Scientist: The target is a DivIVA domain-containing protein, and the site spans its strands and neighbouring helical and loop surfaces.

Target sequence: MDESRRTPDGDIFTPPVVVRPPTRGARPYRRVEIYGRLVGKAYTAEDVAEFIRRAGVDDPDLDDPDLVGWRGGDATVWTAE

Starting antibody Fv, numbered sequentially along each chain: VH: QVQLVQSGAEVKKPGASVKVSCKGSGYTFTDYLMHWVRQAPGQRLEWIGEIDPEDGETKYNQKFKGRVTLTVDISASTAYMELSSLRSEDTAVYYCARGAGDEVIENTMAIWGQGTLVTVSS VL: DVVMTQSPLSLPVTPGEPASISCRSSQSDPYNLLSFLFNWYLQKPGQSPQLLIYGASNRFSGVPDRFSGSGSGTDFTLKISRVEAEDVGVYYCMQDIGDQATFGQGTKVEIK

Predicted complex (target, then binder):
Amino acid sequence: MDESRRTPDGDIFTPPVVVRPPTRGARPYRRVEIYGRLVGKAYTAEDVAEFIRRAGVDDPDLDDPDLVGWRGGDATVWTAE
Amino acid sequence: QVQLVQSGAEVKKPGASVKVSCKGSGYTFTDYLMHWVRQAPGQRLEWIGEIDPEDGETKYNQKFKGRVTLTVDISASTAYMELSSLRSEDTAVYYCARGAGDEVIENTMAIWGQGTLVTVSS
Amino acid sequence: DVVMTQSPLSLPVTPGEPASISCRSSQSDPYNLLSFLFNWYLQKPGQSPQLLIYGASNRFSGVPDRFSGSGSGTDFTLKISRVEAEDVGVYYCMQDIGDQATFGQGTKVEIK
Repeated sequence: MDESRRTPDGDIFTPPVVVRPPTRGARPYRRVEIYGRLVGKAYTAEDVAEFIRRAGVDDPDLDDPDLVGWRGGDATVWTAE
Repeated sequence: QVQLVQSGAEVKKPGASVKVSCKGSGYTFTDYLMHWVRQAPGQRLEWIGEIDPEDGETKYNQKFKGRVTLTVDISASTAYMELSSLRSEDTAVYYCARGAGDEVIENTMAIWGQGTLVTVSS
Repeated sequence: DVVMTQSPLSLPVTPGEPASISCRSSQSDPYNLLSFLFNWYLQKPGQSPQLLIYGASNRFSGVPDRFSGSGSGTDFTLKISRVEAEDVGVYYCMQDIGDQATFGQGTKVEIK
């Protein structure tokens, strides 16, 4: 997207789930935040889906930008450049 | 077998600093967040902050921001909490606490140190 | 700031009877994701805190099944189906959002 998403009130929208960029190293992972709190590491997109299912959201749509914000690459990116 | 062992009790004067250590054993130190929590006499638990030992990233309770510094020494498997500009109301037991040990529950405080009493008096 | 409100603050119980502790968060939760960040701790007299329940309803390893957690949105409950003498202590709810992990005031459970 060409700029930060905003709420109807004009605030910067941050989705409730944020997936950080992949780490460097032999076994890269992406840290997952829920409401701004680190909750764990994901090694695959399925791990992210599992975090969201455990929180009570059935069949999460990882491509829904209102639910998940991907930083440093979308759901297909699991290595650092 | 997982243990967190903290440094001994400290007595400090107002305006001084204190640095409490927390040595982890029985696990891979860099795989888990380390939290710090305190409890003043007769009071509730109060979260101070957390550090990720892998990259040194920290988050602090806003109440303590500017006075607290969390660090780690990975080679010693030891976390440190330094609190500066001490006041009498900083008298408390200070705990370190590690996450639950699985990849999905990292922010949960499952393993606790024995606590370190810090007394601030003139 | 998030406020966690526990009720009751003091809970005298008879051994063998049930006990129930409520906790309410001031944080809005339209996606019902706060339950994932909601934990219960017990501090027995003279001890460090111990984790009982994580993610609102999951018993931590070694916690007896007489302990159960429930809730969603902003209202959470810890239940003890049959209180035992070893269950005395202060129970804290905790929620961890943004740069703030916030404990409730504590509920002191004691044998009457």

Colleague: Acidic heavy-chain residues face target R20, R31, R37 and K41, while light-chain CDR-L1 covers a hydrophobic patch around target I34 and Y35. All structures and binding outcomes here are computational estimates, and none has been measured.

Scientist: How does heavy-chain K59Y, in CDR-H2, alter recognition of the target?

Colleague: Predicted recognition is about unchanged. Lysine hydrogen-bonds to the backbone of target G36 but sits near the like charges of R20 and R37. Tyrosine removes that charge, though the mutant cannot be placed reliably enough to say what it touches. The starting Fv remains the working design.

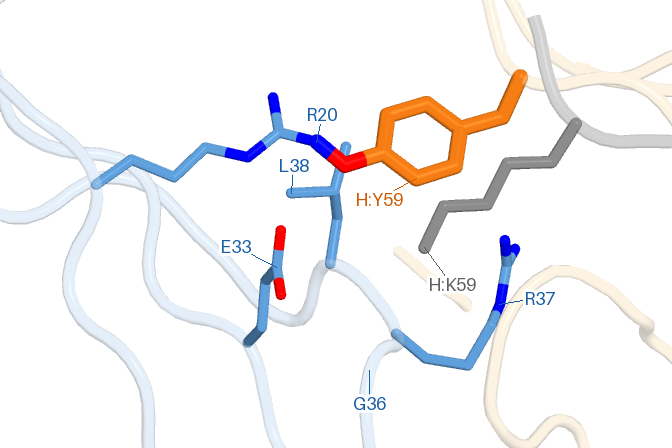
Heavy-chain K59Y, with the old side chain gray, the new one orange, and target R20, E33, G36, R37 and L38 blue. Each close-up shows one of several predicted models, with close polar atoms joined by dashes; some don't hold up in repeat predictions, and the text doesn't count them.

Scientist: Is light-chain D96S, in CDR-L3, bad news for binding?

Colleague: No, it is predicted to be good news, and it joins the working design. Serine gives up aspartate's salt bridge to target R37 but still rests against it. Heavy-chain E54 gains a salt bridge to target R31 and heavy-chain D102 meets target K41, while light-chain contacts with target L67 and Y35 drop away. The benefit may come from that wider resettling.

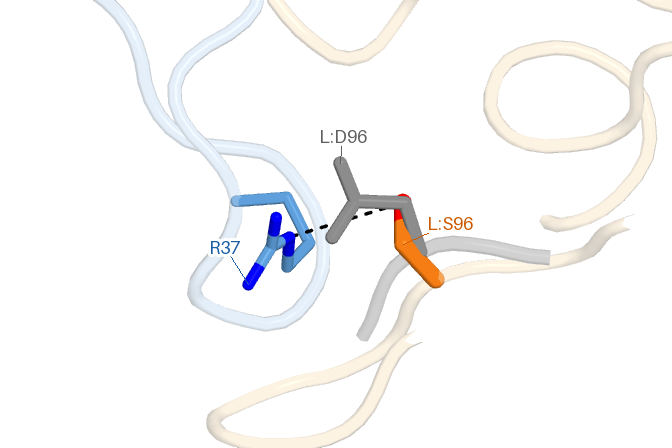
Light-chain D96S beside target R37.

Scientist: Is the heavy-chain E57R mutant a gain or a loss?

Colleague: Seemingly a wash in the prediction, so it is not kept. This CDR-H2 glutamate pairs with target R20, whereas arginine lies against it, positive beside positive. Heavy-chain D52 and D55 pick up salt bridges to that target arginine, which probably compensates.

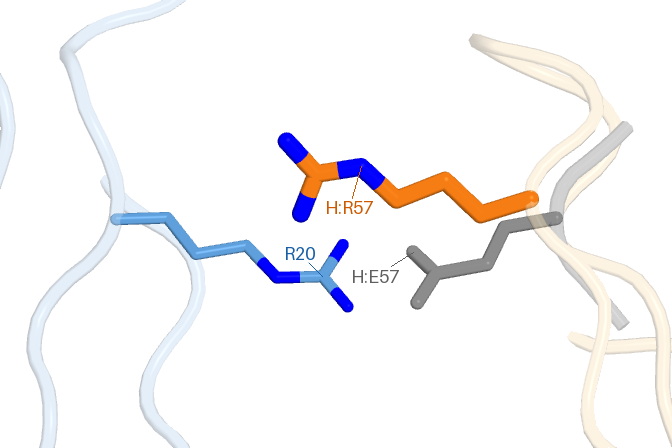
Heavy-chain E57R beside target R20.

Scientist: Would light-chain Q100P make a stronger or weaker binder?

Colleague: Much weaker, by prediction, so glutamine stays. It only grazes target R37, and the mutant has no dependable bound arrangement, so contacts don't explain the drop. Proline restricts the backbone and might distort CDR-L3.

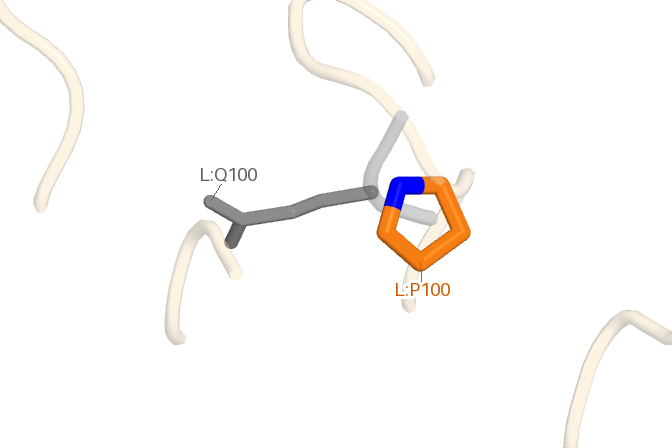
Light-chain Q100P, with no target residue near enough to show.

Scientist: I only want mutants that improve binding. Does light-chain L37I qualify?

Colleague: It doesn't; predicted binding goes down. This CDR-L1 leucine touches target I34, Y35 and R37, and isoleucine retains only Y35. Light-chain F36 also loses target R54, and heavy-chain D102 loses target K41. Branching closer to the backbone seems to fit this spot less well.

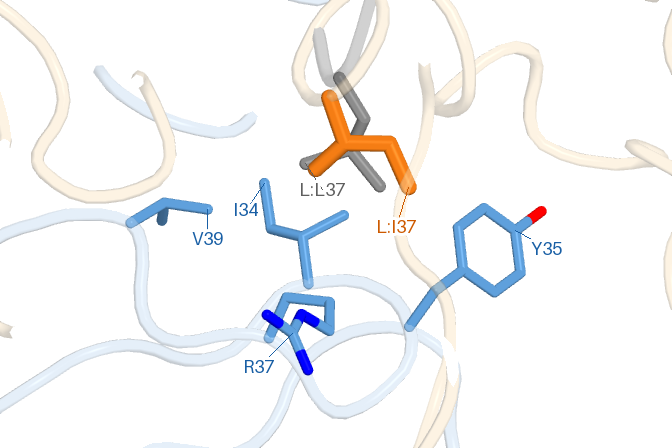
Light-chain L37I among target I34, Y35, R37 and V39.

Scientist: What does light-chain Q100D do to recognition?

Colleague: Modelled recognition stays about level, and the working design stands. Aspartate makes no lasting target contact, although light-chain I97 regains target Y35. Tolerating it suggests that proline's problem lies in the backbone rather than in losing glutamine.

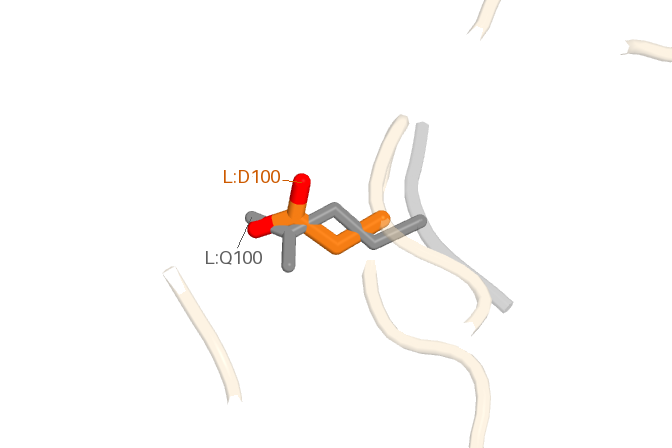
Light-chain Q100D, with no target residue within drawing range.

Scientist: Is light-chain D99S, next door, bad news?

Colleague: Neither good nor bad for predicted binding, so it is left out. Aspartate only brushes target R37, and serine has no steady partner. The contact between heavy-chain D102 and target K41 lapses without evident cost.

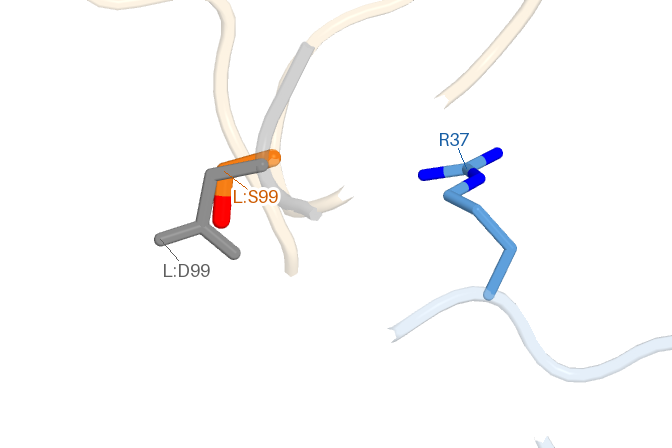
Light-chain D99S near target R37.

Scientist: Would you count heavy-chain E50R as a gain or a loss?

Colleague: A large predicted loss, so glutamate stays. From CDR-H2 it forms a salt bridge with target R37. The mutant's placement is uncertain, but repulsion and crowding between two arginines are plausible causes. Unlike heavy-chain position 57, this one does not absorb a charge reversal.

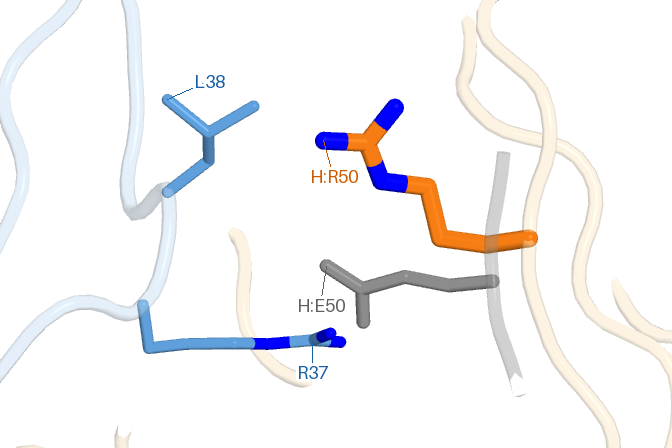
Heavy-chain E50R beside target R37 and L38.

Scientist: With heavy-chain D102L, in CDR-H3, is the binder stronger or weaker?

Colleague: Neither; computed binding is comparable, and the swap is set aside. Leucine leans on target K41 just as aspartate does, so a negative charge appears unnecessary here despite the nearby lysine.

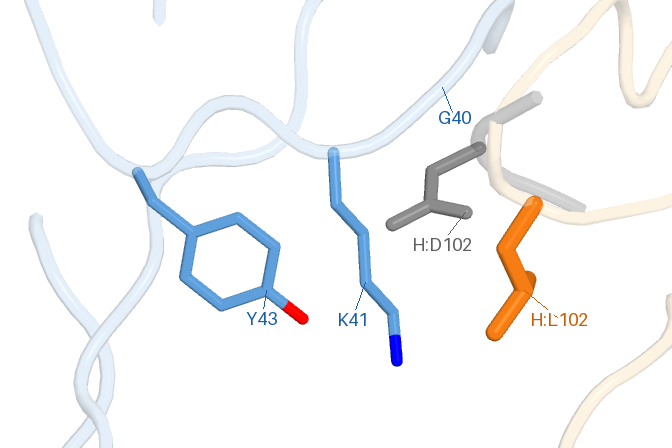
Heavy-chain D102L near target G40, K41 and Y43.

Scientist: Does light-chain S96T qualify as an improvement?

Colleague: It doesn't; expected binding is flat, so serine stays. Threonine adds a methyl group and still touches target R37, while light-chain I97 regains target Y35. Heavy-chain D52 and E54 lose their salt bridges to target R31, and heavy-chain E57 its bridge to target R20, suggesting those pairings are not decisive.

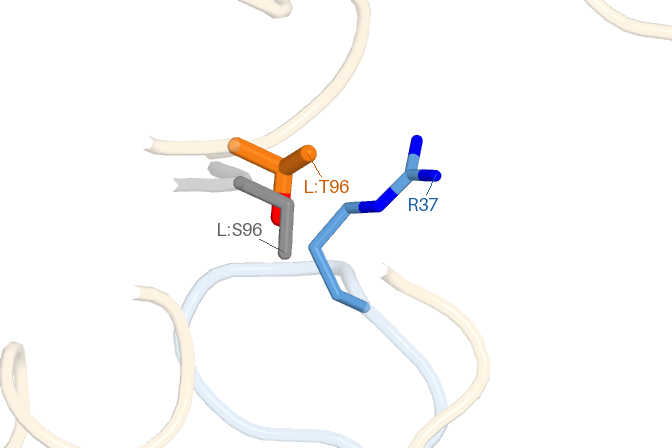
Light-chain S96T beside target R37.

Scientist: How does light-chain L34M, in CDR-L1, affect recognition?

Colleague: It is predicted to stay much the same, so leucine remains. Both hydrophobic side chains lie against target Y35. Light-chain Y31 adds a backbone hydrogen bond to that tyrosine and light-chain I97 settles against it, while heavy-chain D102 leaves target K41.

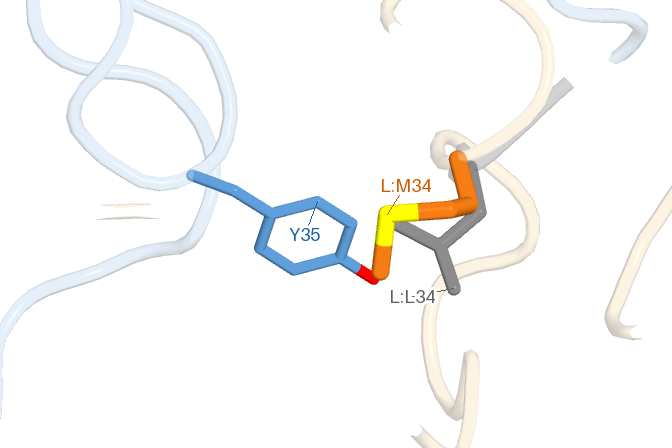
Light-chain L34M beside target Y35.

Scientist: Does light-chain I97M spell trouble for binding?

Colleague: No, the prediction shows neither harm nor help, and it is not adopted. This CDR-L3 isoleucine skims target Y35 and R37, whereas the longer methionine makes fuller contact with Y35. An added contact need not bring a benefit.

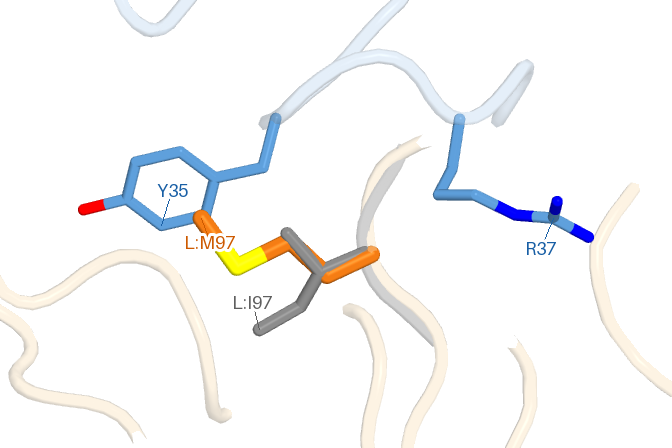
Light-chain I97M near target Y35 and R37.

Scientist: Is light-chain L37M a gain or a loss?

Colleague: Seemingly a loss, as modelled. Methionine keeps target I34 and R37 but trades Y35 for V39. Light-chain D29 loses its hydrogen bond to target Y35 and heavy-chain D102 leaves target K41, though heavy-chain V104 reaches target R54. With isoleucine also worse, leucine's shape probably matters beyond its hydrophobicity, and it stays.

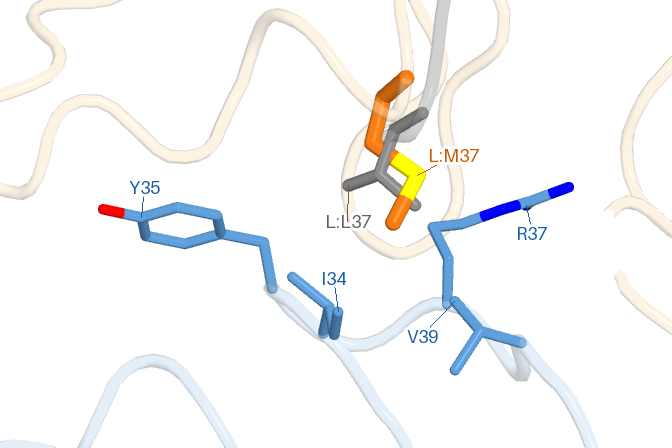
Light-chain L37M among target I34, Y35, R37 and V39.

Scientist: Would you call the heavy-chain I105V mutant stronger or weaker?

Colleague: Neither; predicted strength is comparable, so the working design holds. Valine is one carbon smaller yet preserves this CDR-H3 contact with target V39. Heavy-chain E54 loses its salt bridge to target R31, apparently at little cost.

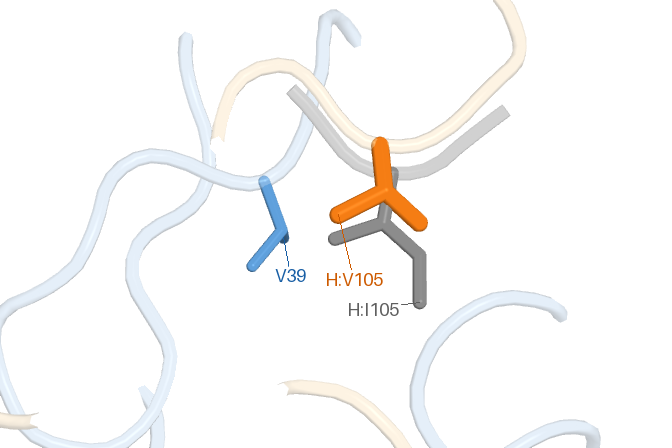
Heavy-chain I105V beside target V39.

Scientist: If better binding is the requirement, does heavy-chain D102P qualify?

Colleague: It qualifies; predicted binding goes up, and it enters the working design. Proline touches target K41 as aspartate does, but heavy-chain N107 now rests against target R37 and hydrogen-bonds to it. The backbone of light-chain Y31 also bonds to target Y35. Since leucine brings no gain here, proline probably helps by shaping CDR-H3 rather than by removing charge.

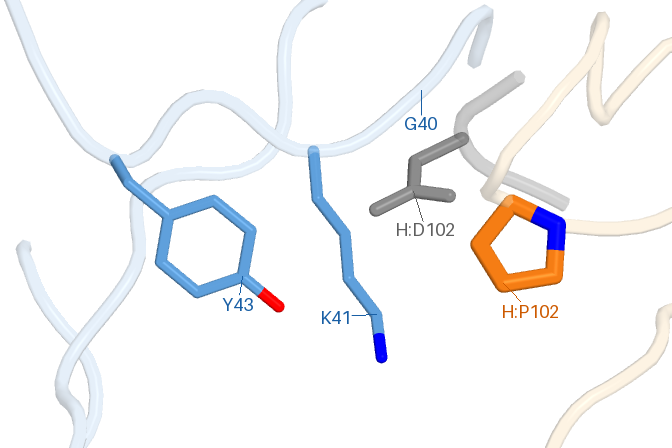
Heavy-chain D102P near target G40, K41 and Y43.

Scientist: How does heavy-chain N107E change recognition?

Colleague: Predicted recognition improves, and this CDR-H3 swap is carried forward. Glutamate replaces asparagine's hydrogen bond to target R37 with a salt bridge and keeps the backbone pairing with target L38. Light-chain D29 and Y31 lose hydrogen bonds to target Y35, and light-chain F36 loses target F51. An acid suits the arginine, although that alone doesn't establish the cause.

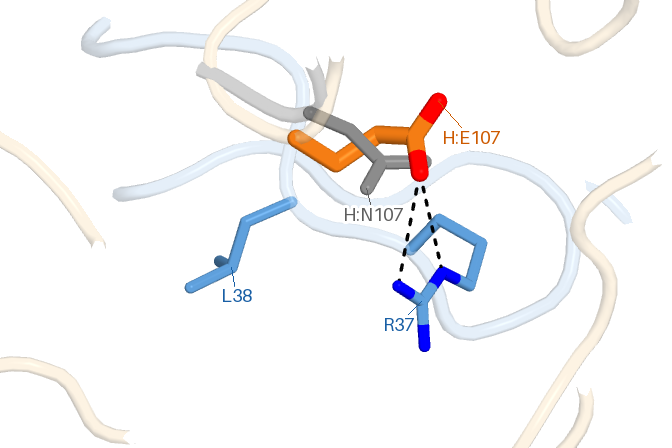
Heavy-chain N107E beside target R37 and L38.

Scientist: Is heavy-chain I105P bad news for binding?

Colleague: Yes, according to the prediction, so isoleucine stays. Proline still touches target V39, but heavy-chain V104 loses its backbone hydrogen bond to target R54, and heavy-chain E107 its salt bridge to target R37. Given that valine is tolerated, the likely trouble is a constrained backbone where the loop runs alongside the target strand.

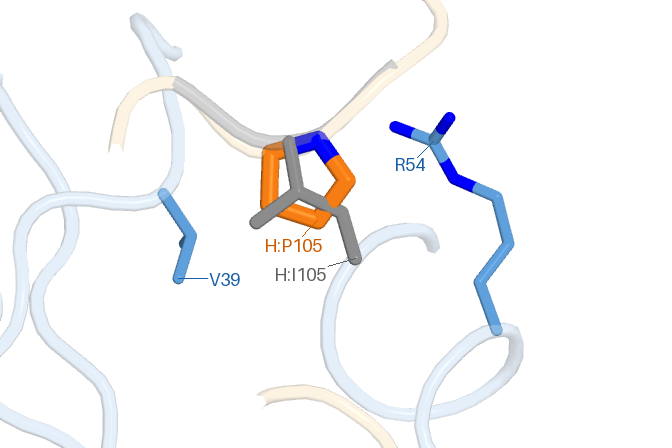
Heavy-chain I105P near target V39 and R54.

Scientist: Does heavy-chain E107S come out as a gain or a loss?

Colleague: Seemingly neither in computed binding, so glutamate is retained. Serine loses the packing and salt bridge with target R37, but keeps the backbone pairing with target L38 and adds a side-chain hydrogen bond to that backbone. Light-chain Y31 also regains target L67. The salt bridge therefore looks replaceable by another well-placed polar interaction.

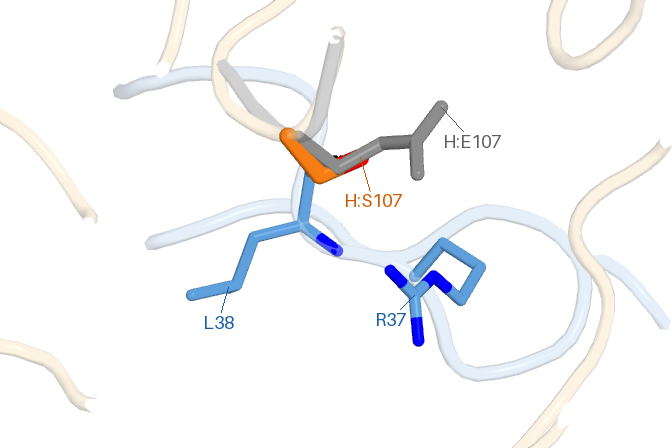
Heavy-chain E107S beside target R37 and L38.

Scientist: Which design is best overall?

Colleague: The one combining light-chain D96S with heavy-chain D102P and N107E. It is predicted to bind far better than the starting Fv, and its interface is modelled with confidence.

Final sequence: VH: QVQLVQSGAEVKKPGASVKVSCKGSGYTFTDYLMHWVRQAPGQRLEWIGEIDPEDGETKYNQKFKGRVTLTVDISASTAYMELSSLRSEDTAVYYCARGAGPEVIEETMAIWGQGTLVTVSS VL: DVVMTQSPLSLPVTPGEPASISCRSSQSDPYNLLSFLFNWYLQKPGQSPQLLIYGASNRFSGVPDRFSGSGSGTDFTLKISRVEAEDVGVYYCMQSIGDQATFGQGTKVEIK

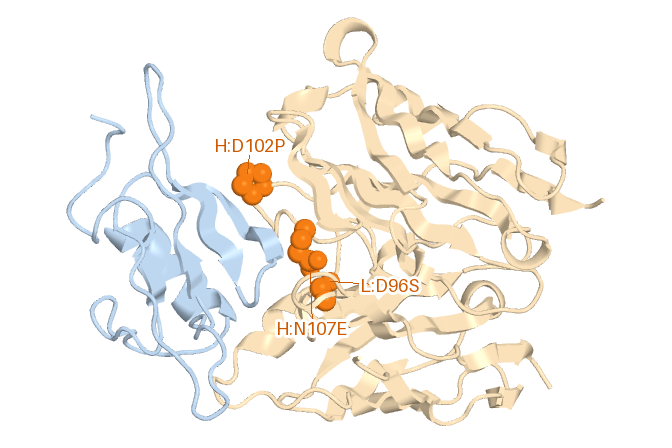
The whole final complex, with the target pale blue, the binder pale orange, and side chains that differ from the start as orange spheres.

Scientist: What does this target want from a binder?

Colleague: The predictions favor surrounding target R37 with an acid at heavy-chain 50, glutamate or serine at heavy-chain 107, and a small neutral serine or threonine at light-chain 96. Backbone hydrogen bonds align the partners, joining heavy-chain E106 and E107 to target V39 and L38, and light-chain G98 to target Y35. In CDR-H3, proline is favored at heavy-chain 102, with isoleucine or valine at 105.

On the hydrophobic patch, they favor leucine at light-chain 37, against target I34 and R37, while light-chain 34 accepts leucine or methionine. Light-chain L33 covers target P16, Y35 and V57, and light-chain F36 covers target I34, V39, R54 and A55, though no swap tests either position.

They disfavor arginine at heavy-chain 50, isoleucine or methionine at light-chain 37, and proline at light-chain 100 or heavy-chain 105. Salt bridges to target R20 and R31 appear more negotiable than loop shape and a close fit around target R37.